# Substitutions in a minibinder against a MarR family regulator

The target is a MarR family transcriptional regulator from Actinomycetota.

Target sequence: MKDDTPWLDEQENRIWRAFLQVSGRINAQLSESLKTTTGLTMDDYEVLVHLSESESHRLRMTELSHRLLHSQSRLTQRIDRLSKRGYVCREKCPDDGRGTFAVLTPAGMQVIKDAAPHHVKDVRAALIDLIEPKERPLVADVLERLATQARDRDLG

Starting binder: DDDFSLKKASSRFRFIFALRRFLRQLIESFADELPDEIKELLENEDDDDNLDELFSAFISYVLSR

All structures and effects on binding here come from a structure prediction model, so they are plausible estimates and not measurements.

## Leu51Arg/Ser56Thr/Ile59Val

In the binder's third helix, Leu51 rests against target Asp43, Ser56 has no steady partner, and Ile59 grazes target Leu20 and Gly24. Predicted affinity increases, and this candidate becomes the running best. Arg51 forms a salt bridge with Asp43, Thr56 brushes target Ala28, and Val59 packs against Leu20. Pairing the carboxylate with a cation plausibly helps, although no substitution is tested alone.

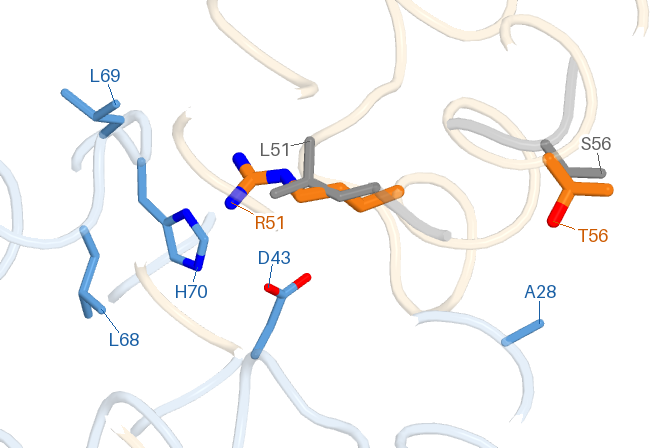
Leu51Arg/Ser56Thr near target Asp43 and Ala28, with old side chains gray, new ones orange and target residues blue. Here and below, any dashes link polar atoms that lie close in one sampled model; the text goes by what most predictions agree on, which may be fewer bonds.

## Leu6Ala/Phe15Gln/Arg51Leu

In the first helix, Leu6 covers target Ser52, His57, Met109, Ile112 and Lys113, and Phe15 meets target Ile26; Arg51 holds its new salt bridge. The modelled interface deteriorates sharply. Ala6 keeps only Met109, Gln15 has no steady contact, and the bridge disappears. Lost nonpolar burial and lost charge pairing probably both contribute.

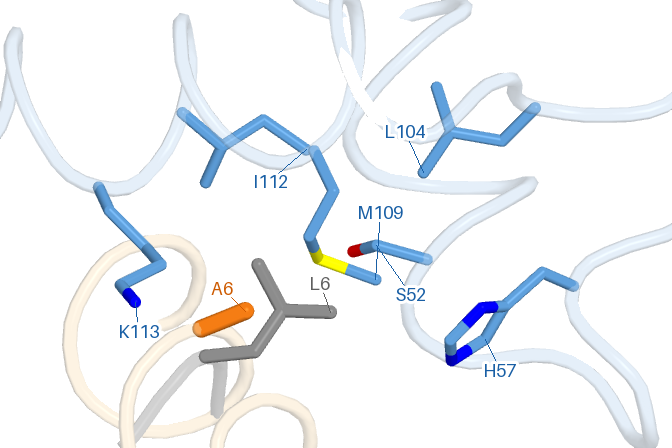
Leu6Ala beside target Met109, Ile112 and Lys113.

## Phe13Ala/Arg51Ala/Phe55Leu

Binder Phe13 sits among target Tyr45, Ala115, Ala116 and His119, while Arg51 pairs with target Asp43 and Phe55 skims target Asn27. This candidate is inferior by the score. Ala13 retains only Tyr45, Ala51 cannot form the bridge, and Leu55 still skims Asn27. The cost cannot be assigned to one position.

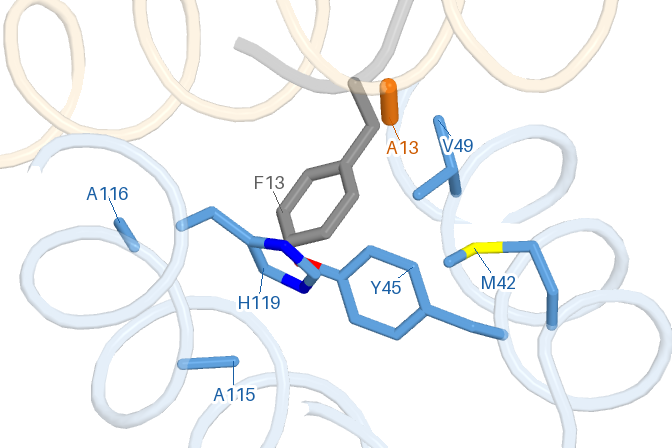
Phe13Ala among target Tyr45, Ala115, Ala116 and His119.

## Ala18Phe

Ala18, in the binder's first helix, has no steady target contact. Predicted affinity is essentially unchanged, and the substitution is not kept. The ring only grazes target Ala150, apparently burying too little surface to matter.

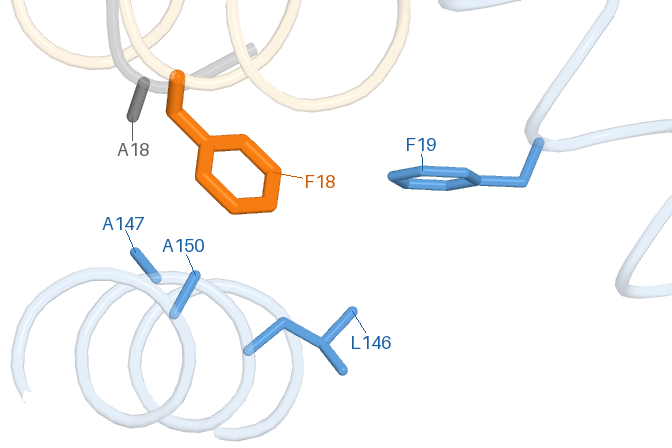
Ala18Phe near target Phe19 and Ala150.

## Arg20Tyr/Asp46Arg/Phe55Leu

Binder Arg20 hydrogen-bonds to target Asn27 and Ser31, lies against Met42 and pairs with Asp43. Loop residue Asp46 touches target Arg74, and Phe55 skims Asn27. By the model, this candidate is much less likely to bind. It cannot be placed reliably, so its contacts are unknown. Losing the Arg20 network and bringing a cation toward Arg74 are both possible causes.

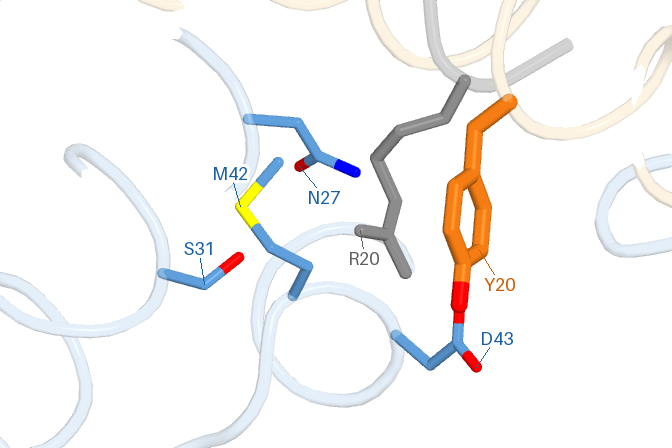
Arg20Tyr with target Asn27, Ser31, Met42 and Asp43.

## Phe15Tyr/Arg21Gln/Asp46Pro

Binder Phe15 meets target Ile26, Arg21 engages target Glu46 and the Arg67 backbone, and Asp46 touches target Arg74. Predicted affinity decreases. Tyr15 and Gln21 lack steady partners, while Pro46 makes a backbone hydrogen bond to target Ser71. Binder Asp48 also loses salt bridges to target Arg78 and Arg81, perhaps because proline reshapes the loop.

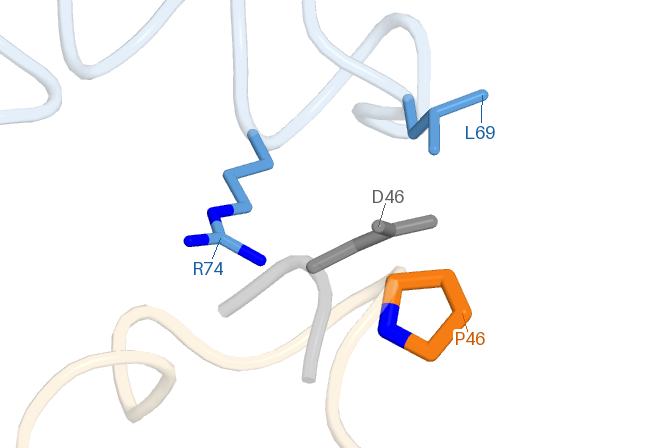
Asp46Pro near target Leu69 and Arg74, with the old binder laid onto the new pose.

## Arg20Ile

Binder Arg20, which links target Asn27, Ser31, Met42 and Asp43, now changes alone. Predicted affinity decreases steeply. Isoleucine preserves only the Met42 contact, suggesting that this site needs the charge and hydrogen bonds of the guanidinium group as well as nonpolar packing.

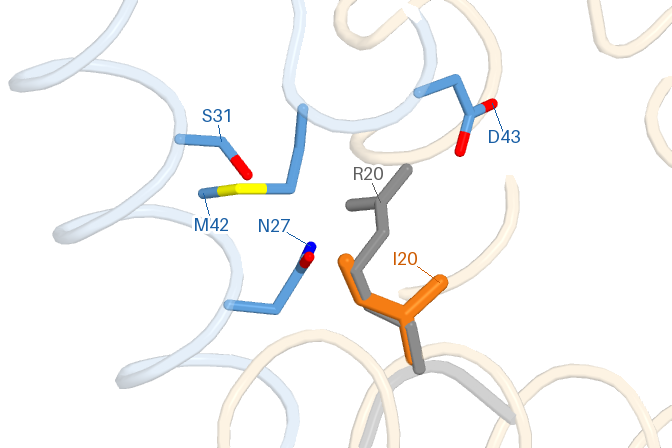
Arg20Ile facing target Asn27, Ser31, Met42 and Asp43.

## Phe17Leu/Leu23Phe/Asp52Val

Binder Phe17 lies on target Met42, Glu46 and Val49, Leu23 touches target Ser23, and Asp52 hydrogen-bonds to target Asn27 and Ser31. The result is far inferior by the score. Leu17 keeps the same partners, Phe23 adds target Leu20, and Val52 trades its hydrogen bonds for contact with target Ala28. Poorer filling by Leu17, or nonpolar Val52 beside polar groups, could be responsible.

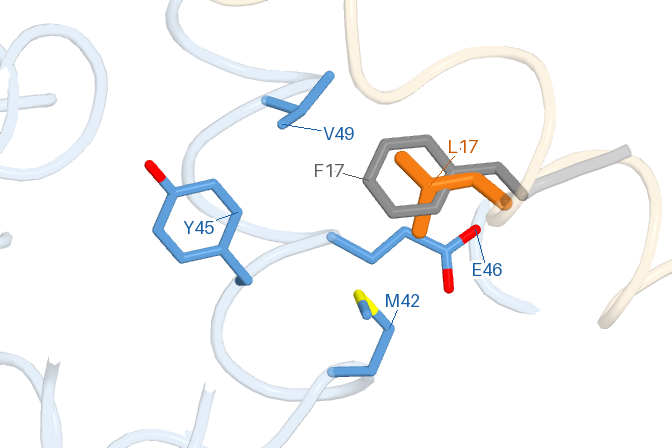
Phe17Leu against target Met42, Tyr45, Glu46 and Val49.

## Phe13Pro

The binder's Phe13 ring contacts target Tyr45, Ala115, Ala116 and His119. By the model, the candidate is about as likely to bind, and the running best stands. Pro13 touches target Tyr45 and Val49. The ring thus seems dispensable, though the contacts do not explain why a helix-disrupting residue is tolerated.

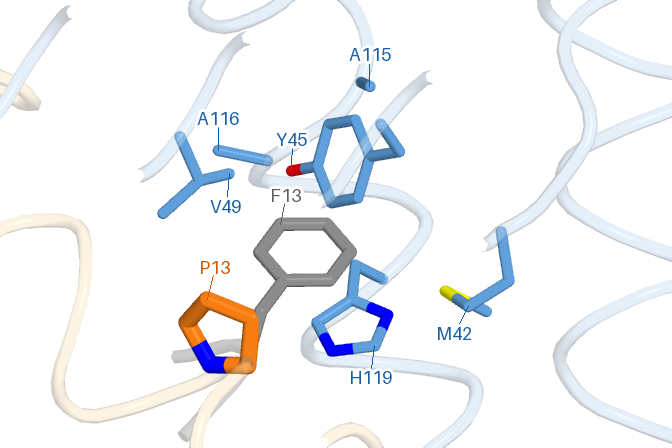
Phe13Pro among target Tyr45, Val49 and His119.

## Leu19Ile

Leu19, in the binder's first helix, rests on target Ser23 and Ile26. The modelled interface improves, and Ile19 joins the running best. Its partners are the same, but binder Phe13 gains target Val49 and binder Phe22 gains Ser23, while binder Arg21 loses its bridge to target Glu46. The different branching may seat the helix more snugly.

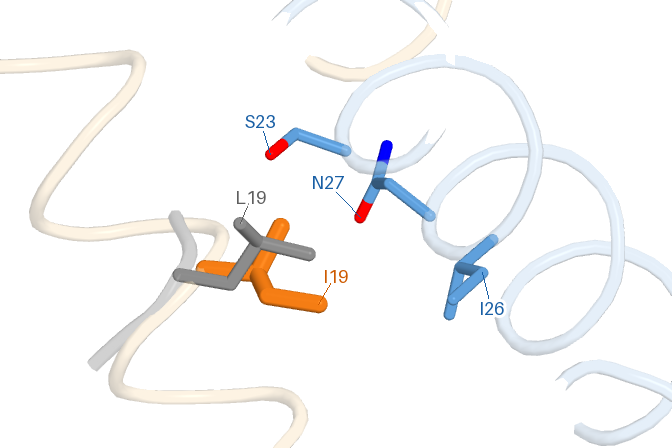
Leu19Ile beside target Ser23, Ile26 and Asn27.

## Ala9Ile/Glu45Ser/Phe55Leu

Binder Ala9 fits against target Ile112 and Lys113; Glu45 and Phe55 graze target Arg74 and Asn27, respectively. A large decrease in predicted affinity follows. Ser45 and Leu55 remain marginal, and Ile9 adds target Ala116, but binder Leu6 and Ser10 both lose target Ser52. Extra bulk at position 9 may wedge the helix away.

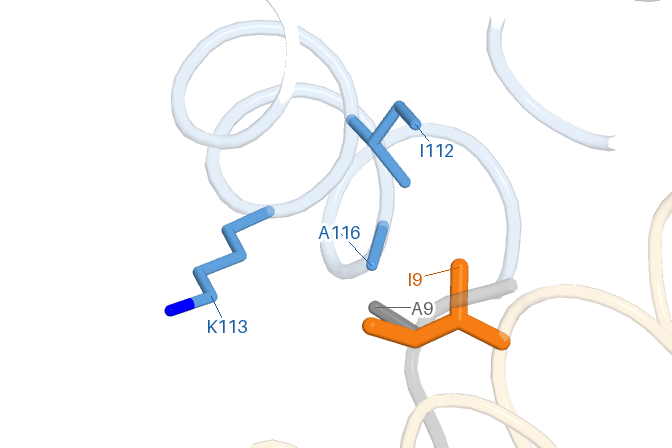
Ala9Ile against target Ile112, Lys113 and Ala116.

## Glu45Ser/Arg51Glu/Val59Ile

Binder Glu45 grazes target Arg74, Arg51 pairs with target Asp43 while lying near Arg74, and Val59 touches target Leu20. The modelled interface deteriorates greatly. Ser45 and Ile59 keep the same neighbours. Glu51 bridges to Arg74 but confronts Asp43, and that repulsion plausibly outweighs the new pairing.

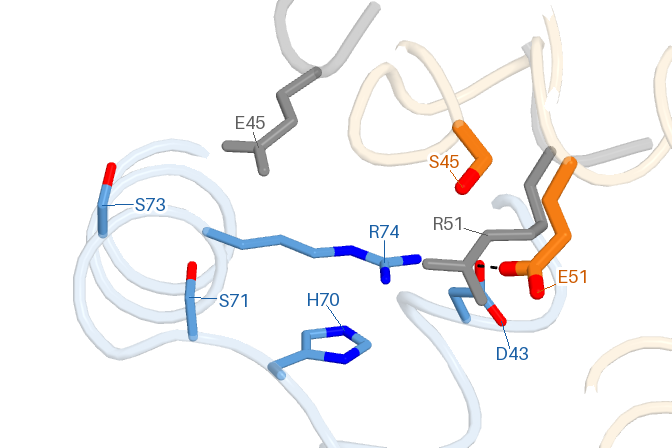
Arg51Glu/Glu45Ser near target Asp43 and Arg74.

## Phe13Leu/Asn44Gln/Arg51His

Binder Phe13 contacts target Tyr45, Val49, Ala115, Ala116 and His119. Asn44, in the second helix, brushes target Arg74, and Arg51 pairs with target Asp43. Binding becomes far less likely, by the model. Leu13 keeps Tyr45 and His119, Gln44 disengages, and His51 hydrogen-bonds to Asp43 and the target Leu69 backbone. Since position 13 earlier tolerates proline, suspicion falls on the largely neutral histidine replacing a salt bridge.

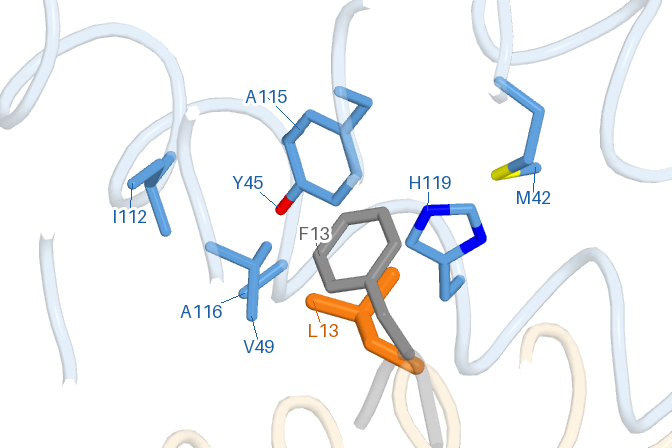
Phe13Leu among target Tyr45, Val49 and His119.

## Arg24Trp/Glu45Ser/Asp52Gln

Binder Arg24 leans on target Leu69, Glu45 grazes target Arg74, and Asp52 hydrogen-bonds to target Asn27. Superior by the score, this candidate becomes the running best. Trp24 only brushes Leu69, Ser45 has no steady partner, and Gln52 lightly touches target Asn27, Ala28 and Ser31. These looser contacts do not explain the gain, though new ones elsewhere, such as binder Asp48 with target Thr41, may contribute.

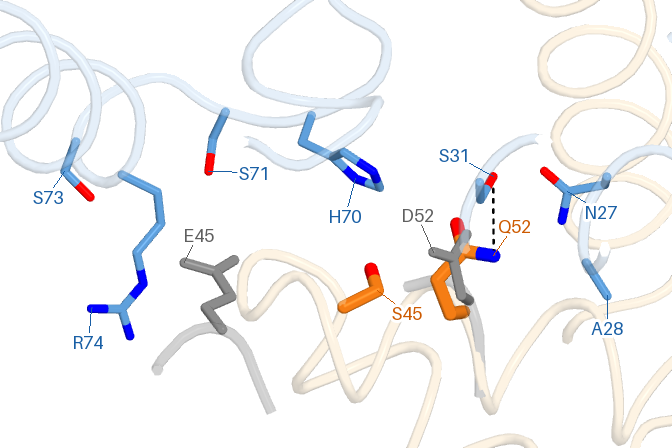
Asp52Gln/Glu45Ser near target Asn27, Ser31 and Arg74.

## Asp2Val/Leu6Ile/Phe17Asp

Binder Asp2 pairs with target Lys113; Leu6 covers target Ser52, Met109, Ile112 and Lys113; and Phe17 lies on target Met42, Tyr45, Glu46 and Val49. Predicted affinity decreases. Val2 touches Lys113 without a salt bridge, and Ile6 loses Ser52. Asp17 replaces aromatic packing with a negative charge beside Glu46, a likely liability.

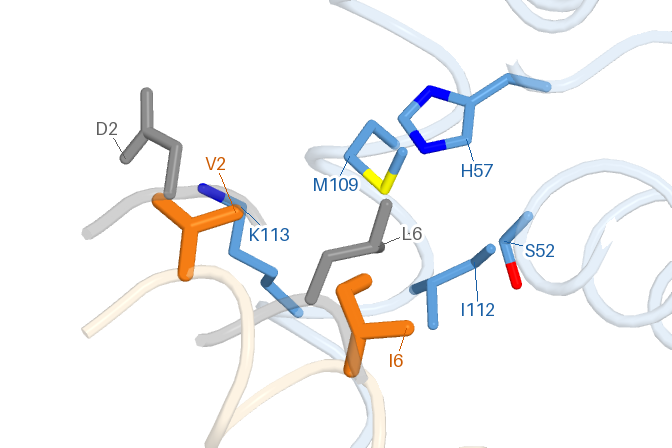
Leu6Ile/Asp2Val beside target Met109, Ile112 and Lys113.

## Leu6Ser/Arg51Tyr/Phe55Leu

Binder Leu6 occupies the patch around target Met109, Arg51 pairs with target Asp43, and Phe55 skims target Asn27. By the score, the candidate is markedly inferior. Ser6 scarcely reaches Met109, Tyr51 touches Asp43 and hydrogen-bonds to target His70, and Leu55 stays peripheral. The new bond apparently cannot repay the lost burial and charge pairing.

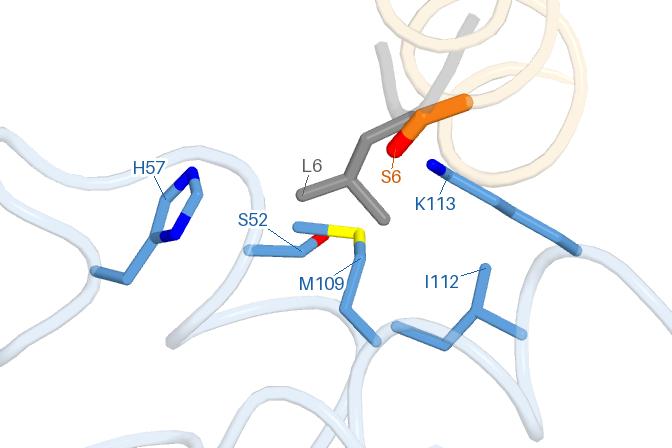
Leu6Ser near target Ser52, Met109 and Ile112.

## Leu6Pro/Ile16Val/Trp24Arg

Binder Leu6 covers the same patch, Ile16 nestles among target Ile26, Asn27, Leu30, Met42 and His119, and Trp24 brushes target Leu69. The modelled interface deteriorates. Pro6 keeps only target Ser52, Val16 keeps Leu30 and Met42, and Arg24 still just reaches Leu69. Thinner packing along the first helix is a reasonable explanation.

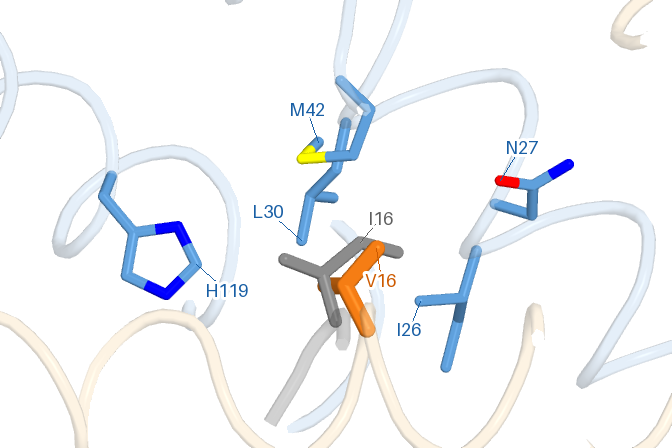
Ile16Val among target Ile26, Leu30, Met42 and His119.

## What the predictions favor

The overall best design carries Leu19Ile/Arg24Trp/Glu45Ser/Leu51Arg/Asp52Gln/Ser56Thr/Ile59Val. It is far superior to the start by the score, and its interface is confidently predicted.

Final binder: DDDFSLKKASSRFRFIFAIRRFLWQLIESFADELPDEIKELLENSDDDDNRQELFTAFVSYVLSR

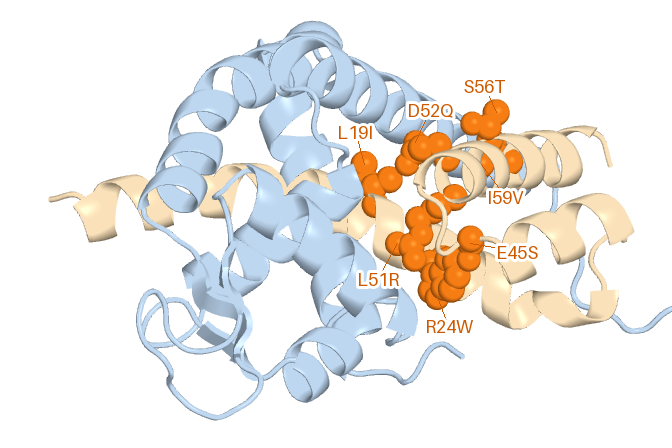
The final complex, with the target pale blue, the binder pale orange and side chains that differ from the start as orange spheres.

The predictions favor binder arginines at positions 20 and 51, both paired with target Asp43. Arg20 has the clearest support, because replacing it alone is very costly. Every candidate that removes Arg51 also fares worse, though each carries other substitutions.

Along the binder's first helix, they favor closely fitting nonpolar side chains. Isoleucine surpasses leucine at position 19, and combined substitutions point to Leu6, a small Ala9, Phe15, Ile16 and Phe17. Position 13 can do without its ring, and a ring at 18 adds no clear benefit.

The predictions argue against acidic side chains at binder positions 17 and 51, which face target carboxylates, and against small or polar residues at 6. Phe55Leu also merits caution: it appears only in inferior candidates, although it is never tested alone.